Nanobody design against a bacterial DUF4041 domain-containing protein

Target sequence: MLDELADEFGYMQAGMELKKARERTRLMISTRTAATCDYVEAVRSMTAINFVADAFNGKVDTVLTNVKHDNYGTLAQQIKDAYALVNHLGKPFKDARILPEYLQARLEELHWATVAHELKMKEREWTCYI

Starting nanobody (VHH): QVQLQESGGGLVQAGDSLRLSCAASGRINSNYNMGWFRQAPGKEREFVAGIGWIDGSTHYADFVKGRFTISRDNVKNTVYLQMNSLKPEDTAVYYCAALRVVYRGRRIIDHPYWGQGTQVTVSS

Folding the sequences together gives this model.
């Protein structure tokens, strides 16, 4: 499974990857590639998109505050559940929905947040492990 | 290959001061946590002091009680342990250590390095 040539990420590099992931999600919101709907009229379209994006982002931001040791899988499932719920609730608004690419972007954000957290914790425990 | 070289040990009287140095090779750079451990005969190696690379924070074992100070010179790639008010119970081989923690291939991997040690002997 492990690639012998895989990149190594110290705490600083993991933090940079997290920053990149956050910037990517911000860009997807501003370029309107995070969510979509089937309204033709621009104001209704933008309103529906903004509602599902805000609902999803609120849920995801809350999940991200709970990063702890070895809980990536639990938090990732909570984000996936939020994705399914928000998209279900968006159906009556001309299928307003979060796009799969945005779900993956938020999961990548969680991944790097978890990696950065683990590296920080391991470094602070250094005096006990040597 | 030896990447850490301690110096500055020796024989001193109780109450004296001594400064240990640990020169790191260019491969062990300022992105490593650095620290000092000691081992007296018949005892387990124990932590003395450490300095973190991320925030420069310092940590000391309880028995230090403010007598020792760890510092780092990133230009010289060297870590120091200033030992004041030395006691006979400080007699030990003092080891420099370096640790880097990385994420690679979905695993957290640590890379510890040890020096060969320098003898500190405190006579009463």
């Amino acid at each position: 499974m492990l690639d012998e040539l895989a990149d190594e990420f110290g705490y600083m590099q993991a933090g940079m990857e997290l920053k990149k992931a956050r910037e990517r999600t911000r860009l997807m919101i501003s370029t309107r590639t995070a969510a979509t709907c089937d309204y033709v009229e621009a104001v209704r379209s933008m309103t529906a998109i903004n509602f599902v994006a805000d609902a999803f982002n609120g849920k995801v931001d809350t999940v991200l505050t709970n990063v702890k040791h070895d809980n990536y899988g639990t938090l990732a499932q909570q984000i996936k559940d939020a994705y399914a719920l928000v998209n279900h609730l968006g159906k009556p608004f001309k299928d307003a929905r979060i796009l799969p690419e945005y779900l993956q972007a938020r999961l990548e954000e969680l991944h790097w947040a978890t990696v950065a957290h683990e590296l920080k914790m391991k470094e602070r425990e250094w005096t006990c492990y040597i | 290959q030896v990447q850490l070289q301690e110096s500055g040990g020796g024989l001193v009287q109780a109450g004296d001061s001594l400064r240990l140095s640990c020169a790191a090779s260019g491969r062990i750079n300022s992105n490593y946590n650095m620290g000092w451990f000691r081992q007296a005969p018949g005892k387990e190696r124990e932590f003395v002091a450490g300095i973190g690379w991320i925030d420069g924070s310092t940590h000391y074992a309880d028995f230090v009680k403010g007598r020792f100070t760890i510092s780092r010179d990133n230009v010289k790639n060297t870590v120091y342990l200033q030992m004041n008010s030395l006691k006979p119970e400080d007699t030990a081989v003092y080891y420099c250590a370096a640790l880097r923690v990385v994420y690679r291939g979905r695993r957290i991997i640590d890379h510890p390095y040890w020096g060969q040690g320098t003898q500190v002997t405190v006579s009463s």

The site on this DUF4041 domain-containing protein combines an N-terminal stretch, D3 to M12, with a helical surface from H111 to T127 and the loop residue I130. The nanobody's CDR3 spans both regions, while CDR1, CDR2 and two framework phenylalanines lie mainly against target E123 to I130. Numbering is sequential along each chain and follows no antibody scheme.

All structures and binding outcomes here are model predictions, and experiments might show otherwise. Each design is made from, and compared with, the best one so far, called the template. Changes are always in the nanobody.

Design 1. V102G, R104Y and R106H all fall in CDR3. V102 rests against target E8, R104 hydrogen-bonds to target E4's backbone and lies along A6 and E8, and R106 has no stable contact. In this model, the changes appear to leave the nanobody far worse at binding. No reliable pose emerges. Removing two positive charges near an acidic stretch may hurt, as may the flexibility of glycine.

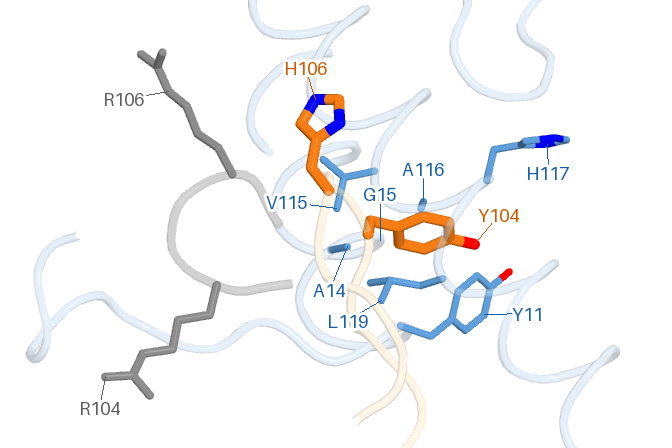
R104Y and R106H overlaid on the template's pose near target Y11, V115 and L119, with old side chains gray, new ones orange and target residues blue. The close-ups each come from a single predicted structure, whose polar contacts are dashed; the text follows the consensus of the predictions, so the two can differ.

Design 2. I54R changes a CDR2 residue touching target Y11, while L99V and V102N change CDR3 residues touching target W126 and E8. Once they are made, the predicted interaction is undermined. The complex is too uncertain to read contacts from, but shortening one hydrophobic side chain and making two others polar or charged could cost packing.

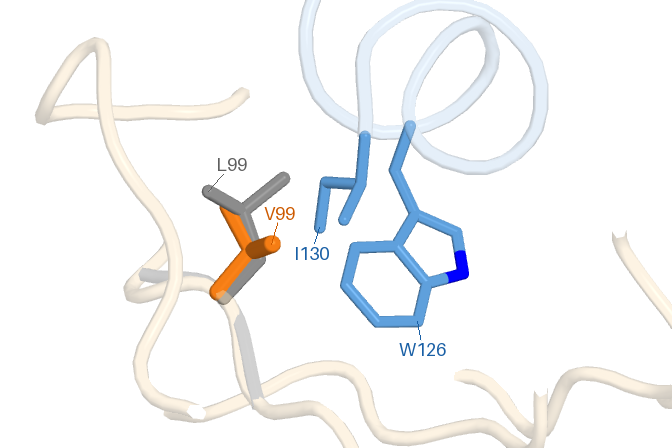
L99V overlaid on the template's pose, with target W126 and I130.

Design 3. V102A trims the CDR3 contact with target E8, and I108P replaces a CDR3 residue lying on target E118 and L119. The predicted effect is to weaken binding. With no dependable pose, the cause is a guess: both changes remove hydrophobic surface, and proline may distort the loop.

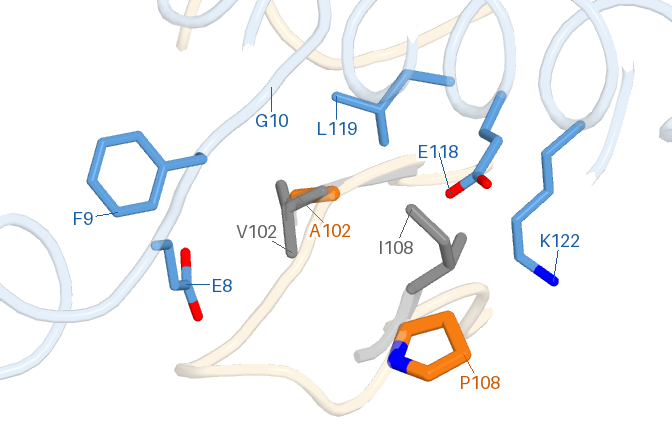
V102A and I108P with target E8, F9, E118 and L119.

Design 4. N33F in CDR1 accompanies A97R and R104V in CDR3. N33 touches target E123 and W126, A97 has no lasting contact, and R104 lies along target E4, A6 and E8. When these are introduced, the modelled complex is weaker and its geometry unresolved. Phenylalanine and arginine may crowd their positions, and valine lacks R104's charge and reach.

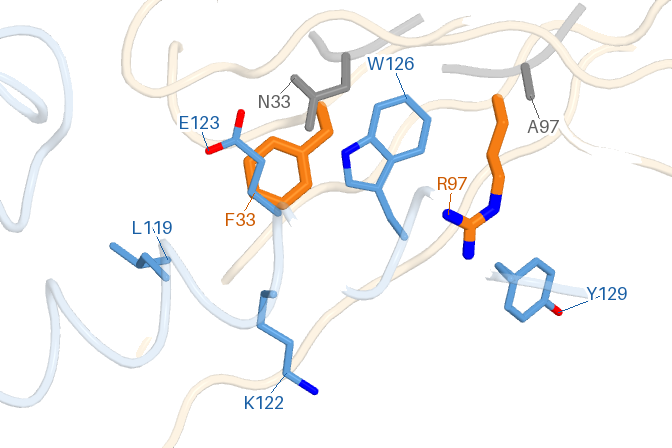
N33F and A97R with target K122, E123 and W126.

Design 5. Y103W and R104Y alter neighbours in CDR3. Y103 pairs backbone to backbone with target F9, nestles among F9, H111, W112, V115 and L119, and hydrogen-bonds to H111. R104 holds the target's N-terminal stretch. Predicted engagement of the target wanes, and no convincing pose is found. Tryptophan may be too large for the tyrosine's niche, though losing the arginine could equally be responsible.

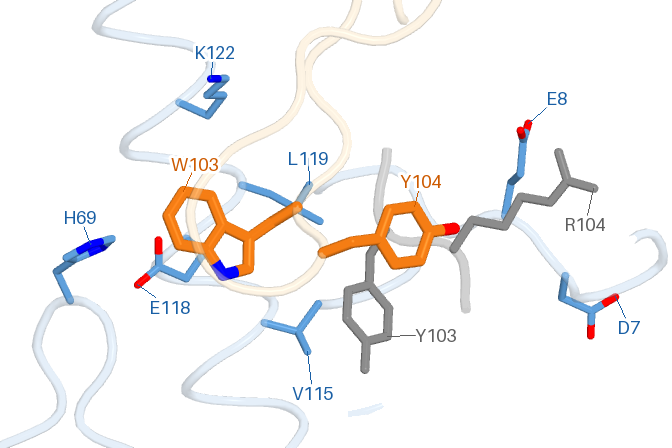
Y103W and R104Y overlaid on the template's pose, with target D7, E8, V115 and L119.

Design 6. G35T adds a side chain in CDR1 where glycine just grazes target W126. In CDR3, R104S replaces the arginine beside target E4 and E8, and R106I replaces one with no regular partner. If tested, this design should come out behind the template. Its placement is uncertain, but it again gives up positive charge that probably suits the acidic target surface.

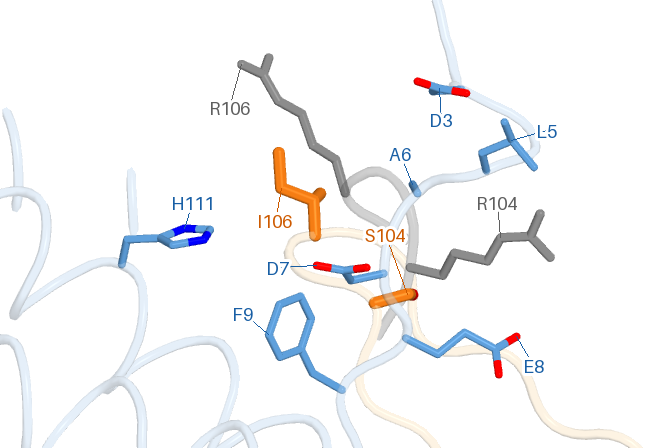
R104S and R106I overlaid on the template's pose, with target D3, A6, D7 and E8.

Design 7. I54V shortens the CDR2 contact with target Y11. In CDR3, Y103R replaces the ring between target F9 and V115, and I108N the side chain on target E118 and L119. In this model, the nanobody appears to bind less well, with no trustworthy pose. Charged and polar groups plausibly fit these largely hydrophobic contacts poorly.

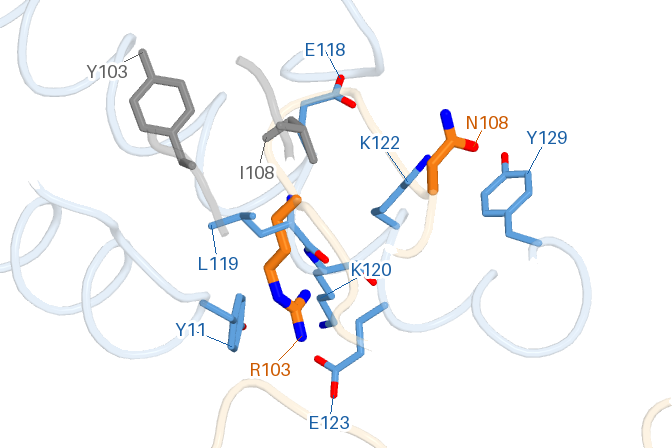
Y103R and I108N overlaid on the template's pose, with target E118, L119 and K122.

Design 8. L99F enlarges the CDR3 residue on target W126, and Y103F removes the hydroxyl from the CDR3 tyrosine that hydrogen-bonds to target H111. Once both are made, the interaction is predicted to suffer. The model offers no firm pose to explain this. The missing hydroxyl and the fit of the new ring at 99 are both candidates.

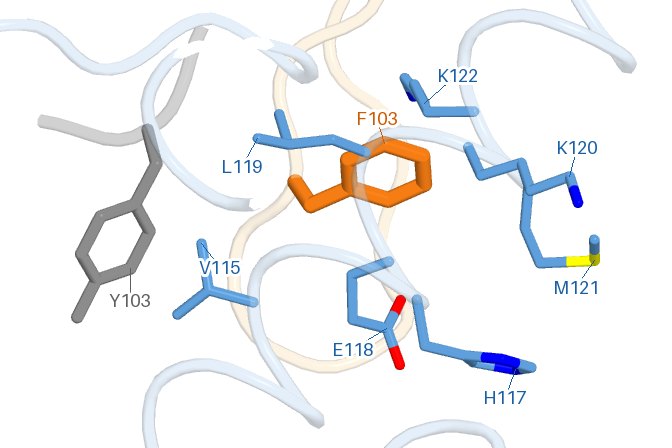
Y103F overlaid on the template's pose, with target V115, E118 and L119.

Design 9. L99K and P112H both lie in CDR3, where L99 rests on target W126 and P112 has no consistent contact. The predicted effect is to strengthen binding, and this design becomes the template. K99 hydrogen-bonds to the backbone of target K122 and E125, and the nanobody's H112 meets target Y129. Lysine's long chain apparently reaches carbonyls that leucine cannot bond to, though either change could supply the gain.

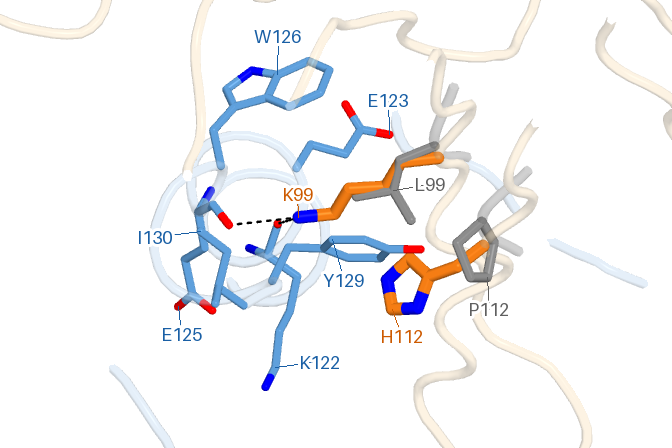
L99K and P112H with target K122, E125, W126 and Y129.

Design 10. V101I and V102T alter two CDR3 valines. V101 sits against target L119, K122 and E123, and V102 against target E8 and F9. When these are introduced, the predicted complex is much weaker, and no clear pose survives. So large a loss from such modest changes suggests little tolerance for extra bulk at 101, a hydroxyl at 102, or both.

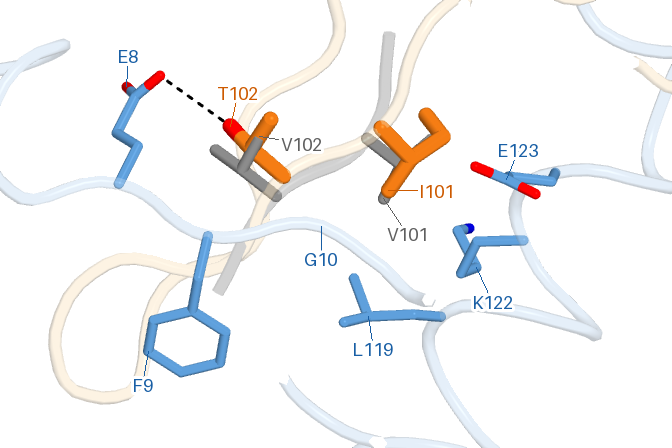
V101I and V102T with target E8, F9, L119 and K122.

Design 11. N33S in CDR1 joins G50S and W53Y in CDR2. In the template, N33 touches target W126, G50 only brushes it, and W53 lies on target M12. Predicted engagement intensifies greatly, and all three changes pass into the template. S33 hydrogen-bonds to target E123, and S50 packs against W126. Y53 bonds to target Y11's backbone and, through its own backbone, to E123. Elsewhere K99 gains contact with target W126, while V101 loses E123. Better hydrogen bonding around that glutamate probably helps, but the credit cannot be divided.

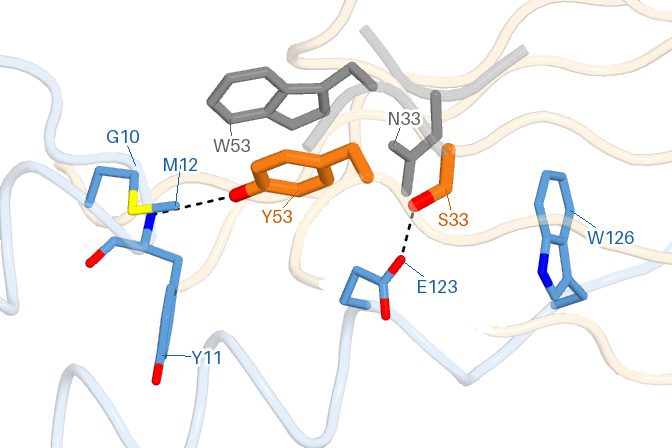
W53Y and N33S with target Y11, M12, E123 and W126.

Design 12. S50T adds a methyl group to the CDR2 serine on target W126, and R100P replaces a CDR3 arginine that forms a salt bridge with target E8. This design is expected to trail the template. T50 still touches W126, but P100 has no stable partner, and target E123 loses its bond to S33 and its contact with K99. The missing salt bridge is a likely cost, perhaps compounded by crowding at 50.

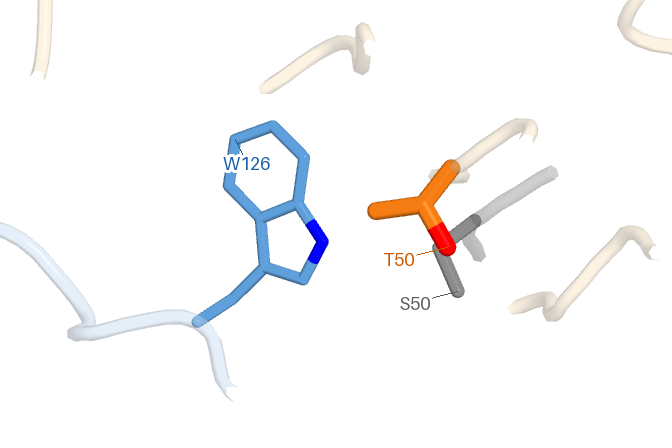
S50T with target W126.

Design 13. G105F and H112Y are both in CDR3, where G105 skims target D3 and A6 and H112 touches target Y129. In this model, they appear to leave binding about the same, and the template stands. F105 lies on target A6. Y112 touches target W126 and hydrogen-bonds to T127 and the backbone of E125 and T127. These added contacts do not explain the unchanged outcome.

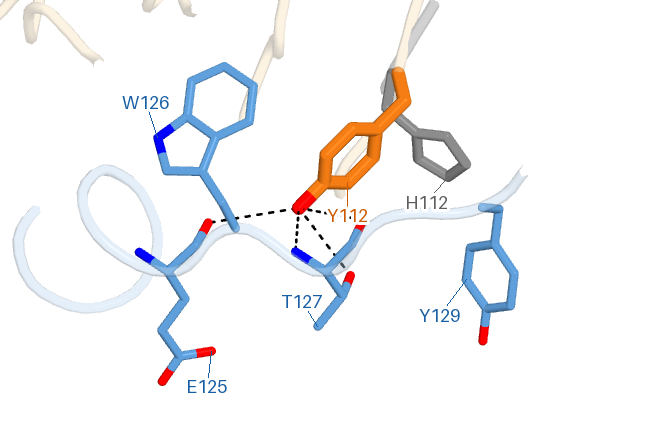
H112Y with target E125, W126, T127 and Y129.

Design 14. S33H and S50M enlarge the CDR1 serine bonded to target E123 and the CDR2 serine on target W126. Once they are made, the predicted interaction is severely undermined. H33 keeps the bond and adds W126, and M50 reaches both W126 and T127. However, Y53 and I54 stop packing against target E123, and K99 loses its bond to target K122. Despite new contacts for I54 and V101, the larger side chains seem to disturb their neighbours' fit.

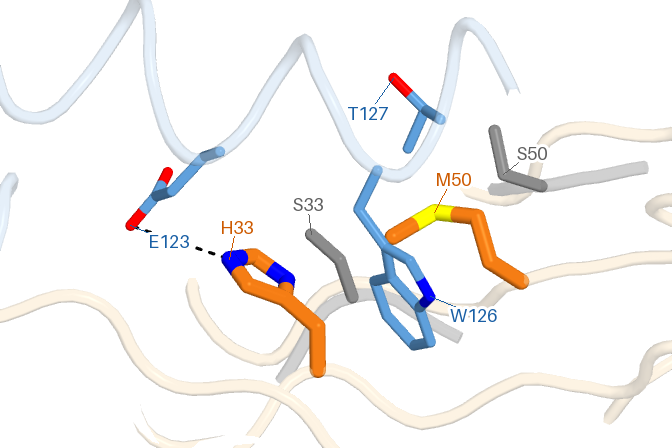
S33H and S50M with target E123, W126 and T127.

Design 15. G35P in CDR1 and A98P in CDR3 replace small residues that lightly touch target W126. The modelled effect is to weaken binding. P35 now packs against W126 and H59 reaches target R124, but P98 has no lasting contact, K99 loses target E123, and framework W114 loses target Y129. Proline lacks a backbone NH and may strain the strands supporting these loops.

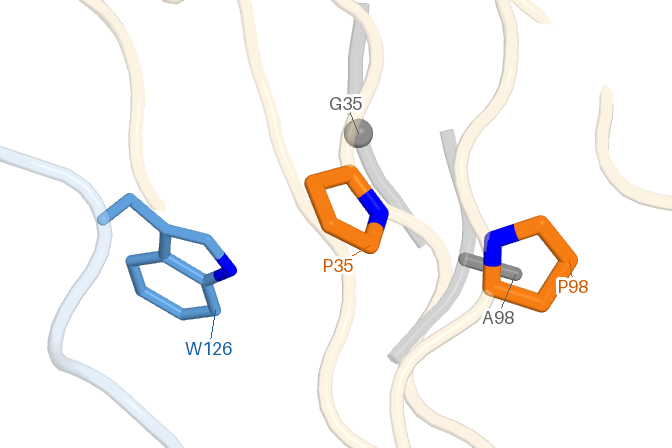
G35P and A98P with target W126.

Design 16. R100Y and V101W alter the CDR3 arginine paired with target E8 and the valine on target L119 and K122. When they are introduced, the predicted complex is weaker. The pose shifts, Y100 finds no stable partner, and W101 lies on target K122 and E123. K99 loses both bonds to the target backbone, while S33 and H59 pick up target W126 and T127, respectively. The bulky indole may displace a loop already deprived of a salt bridge.

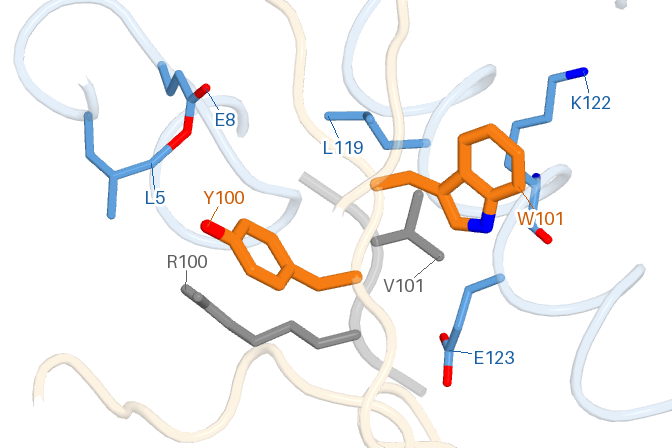
V101W and R100Y with target E8, L119, K122 and E123.

Design 17. K99Y and V101N both fall in CDR3. K99 bonds to the backbone of target K122 and E125 and touches E123 and W126, while V101 rests on target L119 and K122. Predicted engagement intensifies, and this design becomes the template. Y99 packs against target K122, E123 and W126, and N101 touches target L119 and hydrogen-bonds to its backbone. S33 gains target W126, and F37 and F47 gain T127, while S50, Y103 and H112 lose W126, L119 and Y129, respectively. The ring's broad packing and asparagine's new bond plausibly outweigh the lost lysine bonds.

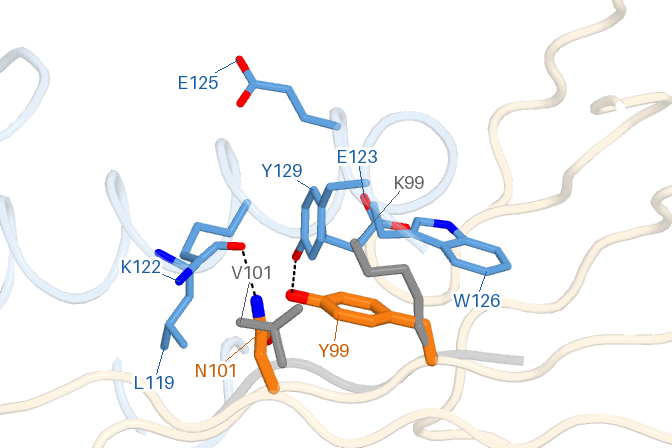
K99Y and V101N with target L119, K122, E123 and W126.

Design 17 is the best overall, with a confidently modelled interface and far better predicted binding than the starting nanobody. It carries N33S, G50S, W53Y, L99Y, V101N and P112H.

Final sequence: QVQLQESGGGLVQAGDSLRLSCAASGRINSNYSMGWFRQAPGKEREFVASIGYIDGSTHYADFVKGRFTISRDNVKNTVYLQMNSLKPEDTAVYYCAAYRNVYRGRRIIDHHYWGQGTQVTVSS

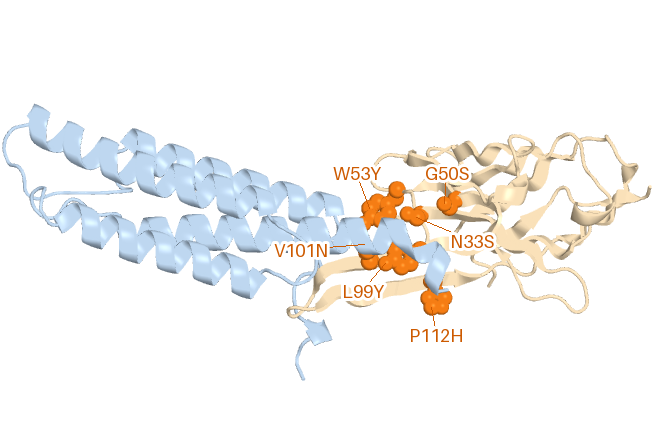
The final complex, with the target pale blue, the nanobody pale orange and side chains that differ from the start as orange spheres.

The predictions favor a binder that holds both parts of the site, although every design combines changes and so each preference is an inference. At the target's acidic N-terminal stretch, they favor arginines: R100 and R104 pair with target E8, and R107 with target D3. Between them, V102 lies on target E8 and F9, and Y103 pairs with F9's backbone while fitting against target H111, W112 and V115. Every design that replaces R100, V102, Y103 or R104 is predicted to bind worse.

Along the target helix, the models favor small serines at nanobody positions 33 and 50, tyrosines at 53 and 99 around target E123, and a compact asparagine at 101 to bond to target L119's backbone. Hydrophobic side chains suit 54, against target Y11, and 108, against target L119. Framework F37, F47 and W114, with the nanobody's H112, cover the target's W126 to I130 end. D55 and D110 balance target R124 and K122.

The predictions discourage bulk at 33, 50 and 101, prolines at 35, 98, 100 and 108, and stripping positive charge from CDR3. They also give no reason to add contacts for their own sake, since a larger side chain can touch more of the target while its neighbours lose their hold.